User: The target is a KorA-like protein from Pseudomonadota: MTKRDFEAAVKRLQISERGIDMARRVLVGGEAQSLVATDYGVTLGAVTHQVSRVWRTYVDALEVPPDHERVSAVLPKDKAEIVRTWERDSRRNR

The starting minibinder is: SSKEEAYELMEELEEKGEDRLEEIEEILKEEMGMSKKELNIFFEIYTKFAMAEEGPADYSPEDVLDEVKKYYGEDLEEFIKILKKVLELLEQ

The predicted pose of the binder on its target:
Amino acid sequence: MTKRDFEAAVKRLQISERGIDMARRVLVGGEAQSLVATDYGVTLGAVTHQVSRVWRTYVDALEVPPDHERVSAVLPKDKAEIVRTWERDSRRNR
Amino acid sequence: SSKEEAYELMEELEEKGEDRLEEIEEILKEEMGMSKKELNIFFEIYTKFAMAEEGPADYSPEDVLDEVKKYYGEDLEEFIKILKKVLELLEQ
Repeated sequence: MTKRDFEAAVKRLQISERGIDMARRVLVGGEAQSLVATDYGVTLGAVTHQVSRVWRTYVDALEVPPDHERVSAVLPKDKAEIVRTWERDSRRNR
Repeated sequence: SSKEEAYELMEELEEKGEDRLEEIEEILKEEMGMSKKELNIFFEIYTKFAMAEEGPADYSPEDVLDEVKKYYGEDLEEFIKILKKVLELLEQ
């Protein structure tokens, strides 16, 4: 992930400077998540969560393919699960 | 196949474990006795799989599962067992 793409993604997130720095070290710097977790005194799970948030935001900002559109909705939990499955299938086929 | 089963379980873990990664870490550490080294490996695998699945990575999710075989064995039996147990405990 390039530094430019990283900075664009974090501008679109409500994320702390610490969370930004942890994700930058992993996604741009290529550092191990365990090292970052140790340095910031947080759990591995916390580092992985911040990395995932930034990565997903970056992917969401990529151009929408032809015959696709982005949708945002509040849904019952069982329907939300179905929608997540559809979205995942769409990503796997790219 | 075992690779297909591992793939599906990883997808389920990502979906059900989103926002519960610290809980997953606790399960692996306290319930399954993973060492710090084993935890580090597991979470690196998790992140690589998620990135390959969700974006323009230089490797596929299948490539990640092939790398997993180096840590958990060629048949992925132990890895699948770990994933099933974590998912079971998350449902409690």

Where do they meet?

Reply: The binder's second and third helices lie against a mostly helical target surface including Gln33, Leu44, Thr48 and Trp55, while binder glutamates pair with target Arg56 and Arg88. Every structure and outcome here is computed, not measured in an experiment.

User: Compare each mutant with the incumbent, the best design so far. Binder Asn40 rests against target Ser34. Is the binder improved by asparagine 40 to aspartate?

Reply: It appears not; predicted binding hardly changes. Aspartate adds a hydrogen bond to Ser34, perhaps offset by the cost of shedding water. Asn40 stays.

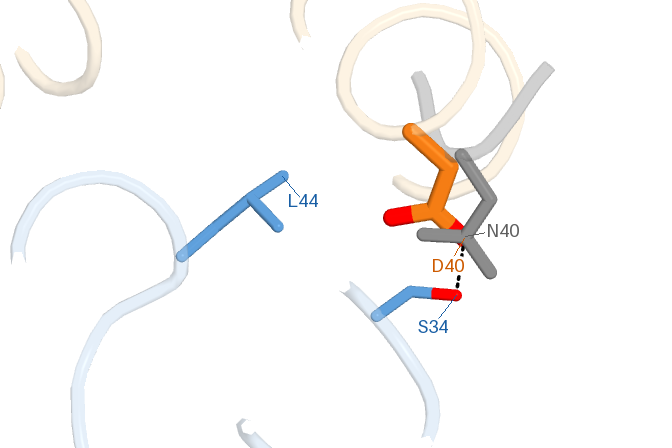
Asparagine 40 to aspartate near target Ser34 and Leu44, with the old side chain gray, the new orange and target residues blue. Only one of the repeated predictions is pictured each time, with dashes for its possible hydrogen bonds; the text counts only contacts that most of the models share.

User: Binder Asp19 grazes target His49, and binder Leu21 contacts target Gly45, Thr48 and His49. With aspartate 19 to phenylalanine plus leucine 21 to methionine, is binding stronger or weaker?

Reply: Weaker, by prediction, so neither is kept. Phenylalanine lies against His49 and methionine retains leucine's partners, but binder Met51 loses a backbone hydrogen bond to target Trp55. Either substitution could be responsible.

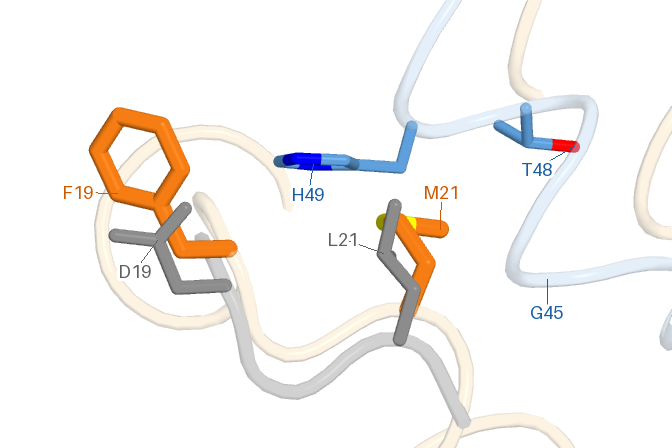
Aspartate 19 to phenylalanine and leucine 21 to methionine, with target Gly45, Thr48 and His49.

User: In helix 3, binder Ala50 skims target Trp55, while binder Met51 also touches target Leu27. Alanine 50 to glutamine plus methionine 51 to arginine would impair recognition. True?

Reply: Not true; predicted recognition improves, making this the incumbent. Glutamine hydrogen-bonds to target Ser52, and arginine's long side chain preserves methionine's contacts. Binder Glu18 and Glu54 also settle against target Arg56. The added contacts may help, but neither substitution can be credited alone.

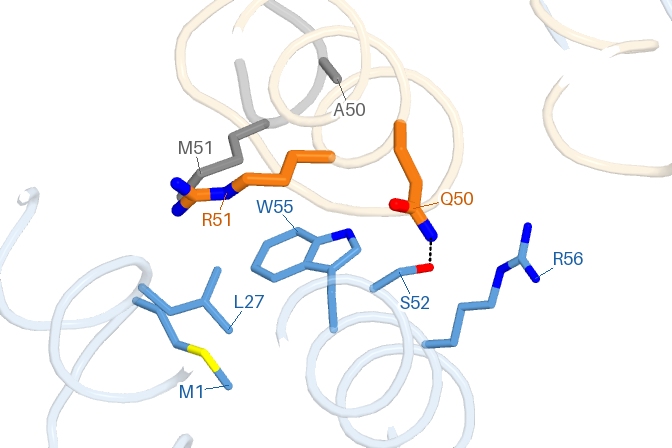
Alanine 50 to glutamine and methionine 51 to arginine, with target Leu27, Ser52, Trp55 and Arg56.

User: Binder Leu39, in helix 3, only brushes target Leu44. Would leucine 39 to aspartate strengthen binding?

Reply: No, predicted binding weakens sharply, so leucine stays. The mutant cannot be placed reliably on the target. A charge here may disrupt hydrophobic packing that supports the helix.

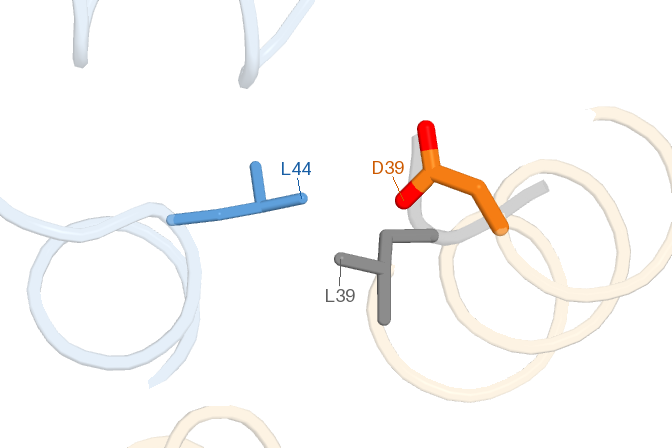
Leucine 39 to aspartate, overlaid on the earlier pose beside target Leu44.

User: Binder Glu44 lies against target Gln33 and hydrogen-bonds to its backbone. Is the binder improved by glutamate 44 to alanine?

Reply: It appears not; modelled binding worsens greatly. Alanine scarcely reaches Gln33, and its methyl group cannot form that bond, which probably explains the loss. Glu44 stays.

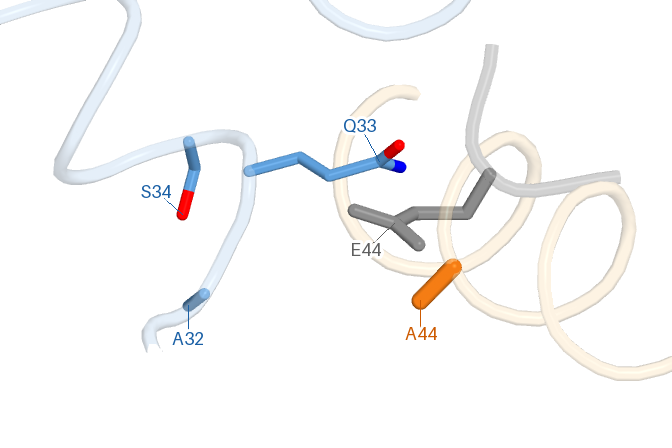
Glutamate 44 to alanine, with target Ala32, Gln33 and Ser34.

User: Gly55, in a binder loop, lightly touches target Trp55 and Val59. Stronger or weaker with glycine 55 to tyrosine?

Reply: Weaker, as modelled, so glycine remains. Tyrosine reaches target Arg94, but binder Pro56 loses contact with target Trp55 and Tyr58. Glycine's flexibility may let the loop seat that proline.

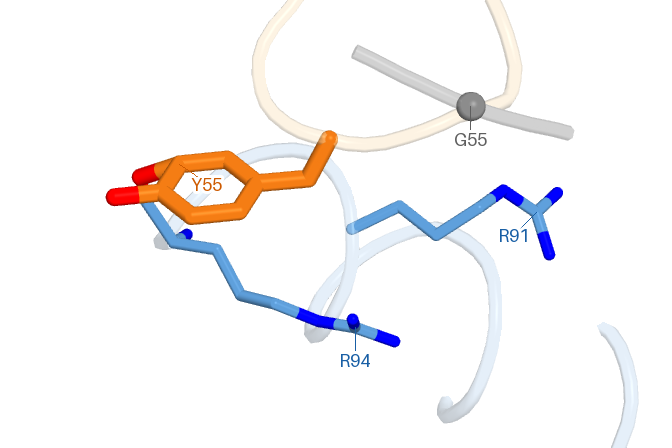
Glycine 55 to tyrosine near target Arg91 and Arg94, with the old binder overlaid on the new pose.

User: Back at binder Leu39, on the fringe of target Leu44: leucine 39 to glutamine would impair recognition. True?

Reply: True, predicted recognition suffers badly, and leucine stays. Glutamine also just grazes Leu44, so contacts don't explain it. Since charged and neutral polar replacements both do poorly, leucine may support the binder's own fold.

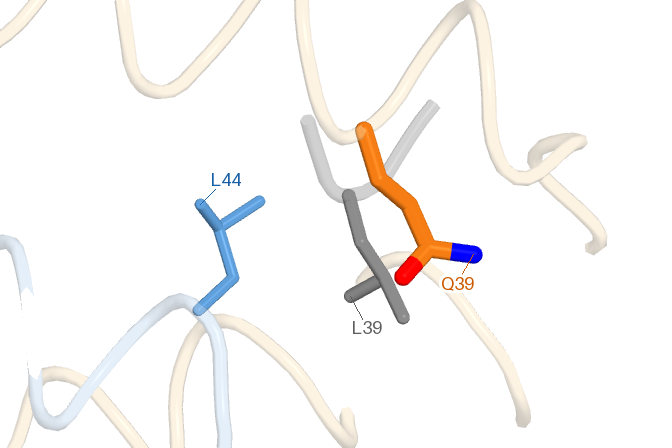
Leucine 39 to glutamine beside target Leu44.

User: Binder Gln50 hydrogen-bonds to target Ser52. If the binder carried glutamine 50 to phenylalanine, would binding get stronger?

Reply: No, it is expected to stay about the same. The ring lies against target Ser52, Trp55 and Arg56, perhaps compensating for the lost hydrogen bond with broader packing. Gln50 is retained.

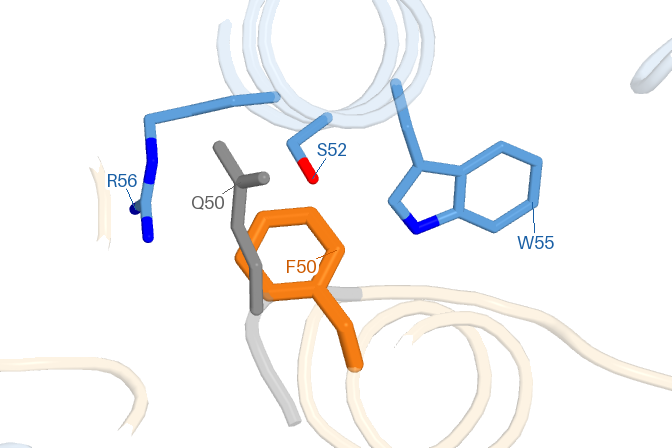
Glutamine 50 to phenylalanine, with target Ser52, Trp55 and Arg56.

User: Binder Glu44 still bonds to the backbone of target Gln33. Does glutamate 44 to asparagine improve the binder?

Reply: It appears not; predicted binding is far worse, so Glu44 stays. Asparagine, like alanine, hardly meets Gln33. Polarity alone seems insufficient without glutamate's reach or charge.

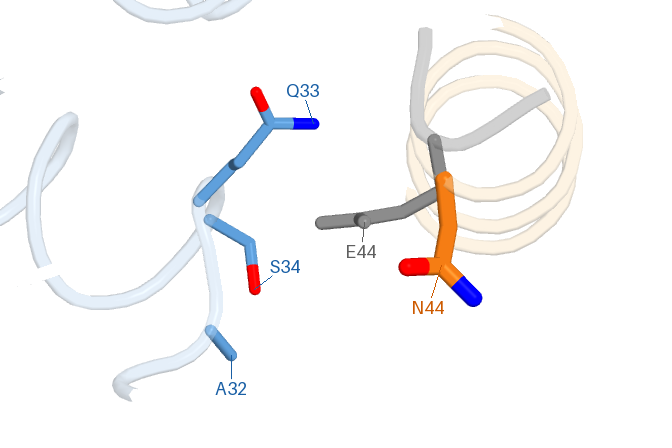
Glutamate 44 to asparagine, with target Ala32, Gln33 and Ser34.

User: In helix 1, binder Glu11 forms a salt bridge with target Arg88. Pick the word for binding with glutamate 11 to lysine: stronger or weaker?

Reply: Weaker in the prediction, so Glu11 remains. Lysine finds no lasting partner, and other binder contacts with target Arg88, Arg91 and Arg92 disappear. These arginines probably repel its positive charge.

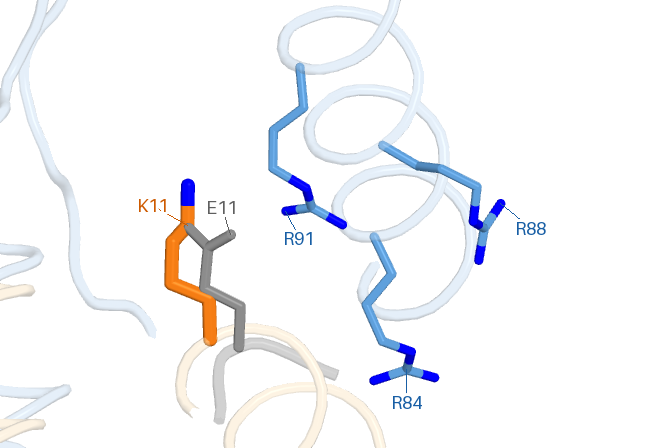
Glutamate 11 to lysine, with target Arg84, Arg88 and Arg91.

User: Binder Asn40 sits against target Ser34. Asparagine 40 to glutamate would impair recognition. True?

Reply: Not true; computed recognition holds steady, and the incumbent stands. Glutamate keeps the Ser34 contact, while a new salt bridge from binder Glu4 to target Arg92 brings no evident benefit. Position 40 seems to tolerate either acid.

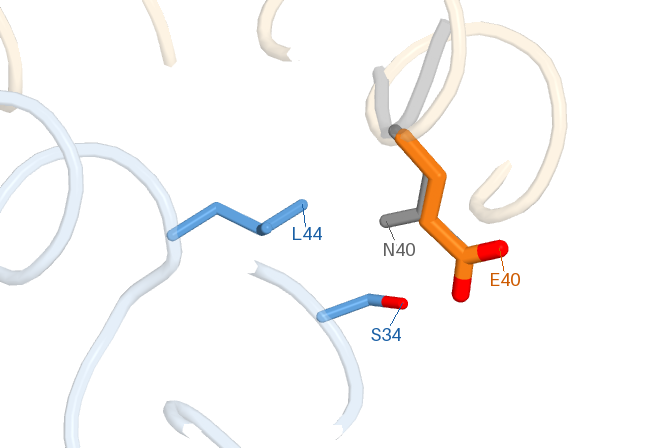
Asparagine 40 to glutamate, with target Ser34 and Leu44.

User: In helix 2, binder Glu22 hydrogen-bonds to target Thr43 and touches target Gly45 and Ala46. Would glutamate 22 to leucine strengthen binding?

Reply: No, it is predicted to weaken, so Glu22 stays. Leucine keeps Gly45 and Ala46 but loses Thr43. Binder Glu25 bonds to Thr43 instead, apparently without making up for the missing polar contact.

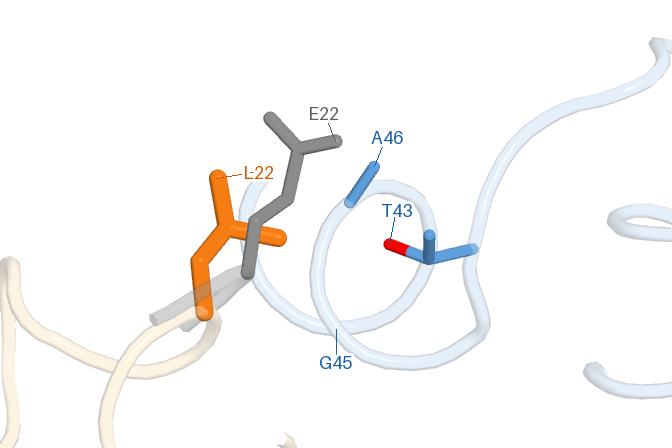
Glutamate 22 to leucine, with target Thr43, Gly45 and Ala46.

User: Binder Tyr72, in helix 4, has no consistent contact with the target. Is the binder improved by tyrosine 72 to phenylalanine?

Reply: It appears so; predicted binding improves, and this becomes the incumbent. Phenylalanine has no steady target partner either, so contacts offer no explanation. Removing the hydroxyl might suit the binder's internal packing.

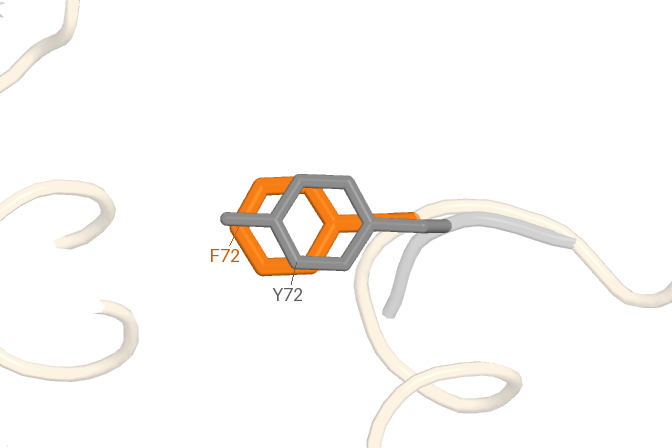
Tyrosine 72 to phenylalanine, with the old binder overlaid on the new pose and no target residue close enough to draw.

User: Binder Glu54 forms a salt bridge with target Arg56, and binder Pro56 nestles against target Trp55, Tyr58 and Leu62. Stronger or weaker with glutamate 54 to methionine plus proline 56 to methionine?

Reply: Much weaker, by prediction, and both are dropped. No dependable bound arrangement emerges, so new contacts are unknown. Losing the charge pair, proline's rigid fit, or both could be the cause.

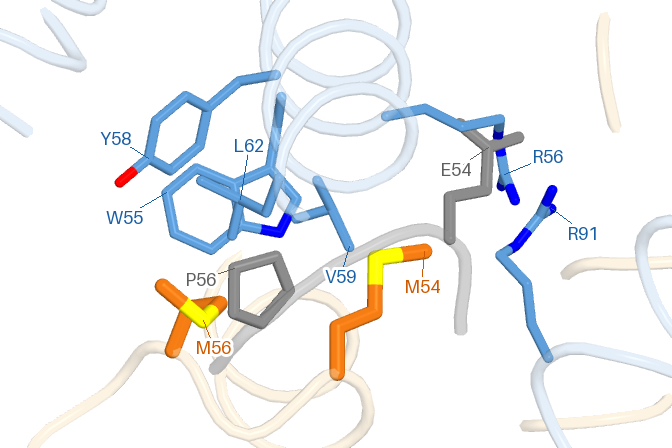
Glutamate 54 to methionine and proline 56 to methionine, with target Trp55, Arg56, Tyr58 and Leu62.

User: Glu18, in a binder loop, also pairs with target Arg56. Glutamate 18 to lysine would impair recognition. True?

Reply: Not true; modelled recognition stays level, and the incumbent is unchanged. Lysine puts a like charge near Arg56, so the contacts don't explain this tolerance. Possibly binder Glu54 is partner enough.

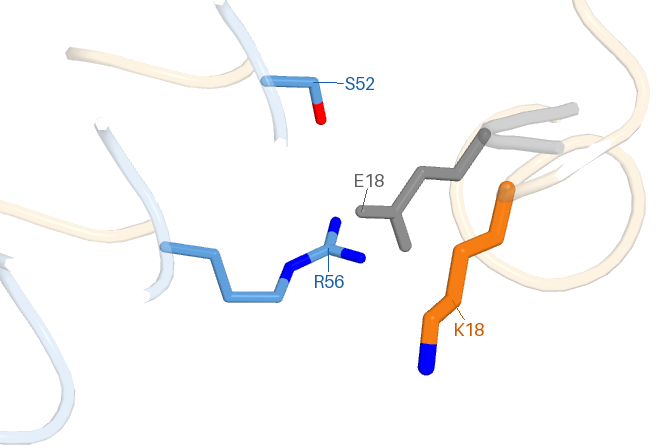
Glutamate 18 to lysine, with target Ser52 and Arg56.

User: In helix 3, binder Glu53 makes a salt bridge and a backbone hydrogen bond with target Arg91. Would glutamate 53 to serine strengthen binding?

Reply: Yes, it is predicted to, giving a new incumbent. Serine keeps the backbone bond without the salt bridge, and binder Glu14 gains a backbone hydrogen bond to target Arg56. A smaller, neutral residue may ease crowding among the binder's acids.

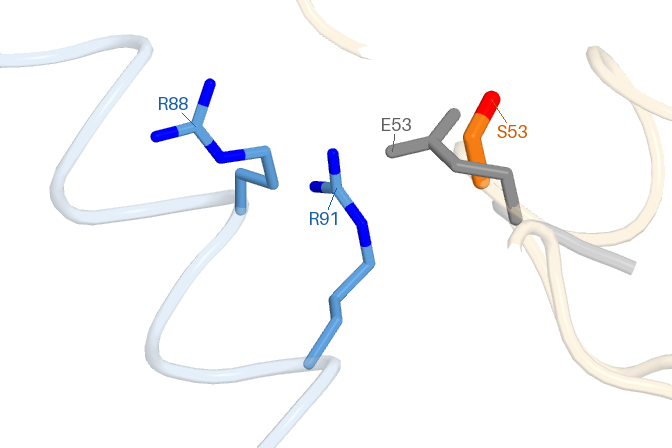
Glutamate 53 to serine, with target Arg88 and Arg91.

User: Which design is best overall?

Reply: It combines alanine 50 to glutamine, methionine 51 to arginine, glutamate 53 to serine and tyrosine 72 to phenylalanine. Its predicted binding is far better than the starting design's, with a confidently modelled interface.

Its sequence is: SSKEEAYELMEELEEKGEDRLEEIEEILKEEMGMSKKELNIFFEIYTKFQRASEGPADYSPEDVLDEVKKYFGEDLEEFIKILKKVLELLEQ

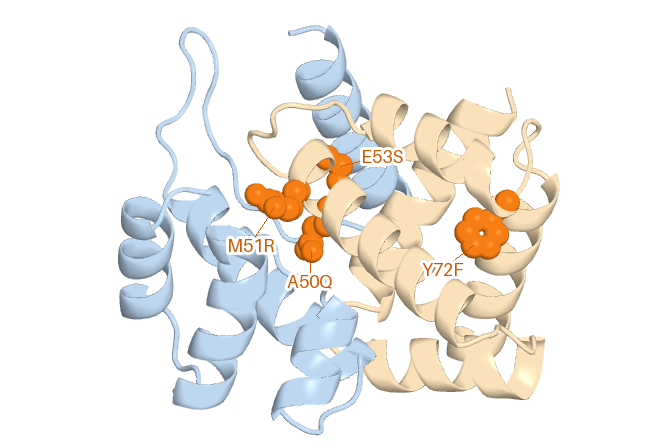
The final complex, with the target pale blue, the binder pale orange and substituted side chains as orange spheres.

User: What does this target want from a binder?

Reply: The predictions favor glutamates at binder positions 44, 22 and 11, reaching the target's Gln33 backbone, Thr43 and the arginines around Arg88, respectively. Binder Leu21, Phe43 and Tyr46 cover target Thr48 with hydrophobic side chains, though their individual importance is untested.

Around target Ser52, Trp55 and Arg56, the predictions favor binder Gln50 with Arg51, although phenylalanine serves about equally at 50, and keeping binder Glu54, Gly55 and Pro56. Serine is preferred to glutamate at 53. Hydrophobic binder Leu39 and Phe72 are favored despite little or no target contact, while positions 18 and 40 tolerate the changes tried.

They argue against polar residues at binder position 39, shorter neutral ones at 44, a positive charge at 11, leucine at 22 and bulk at 55. An extra hydrogen bond or salt bridge alone does not guarantee better predicted binding.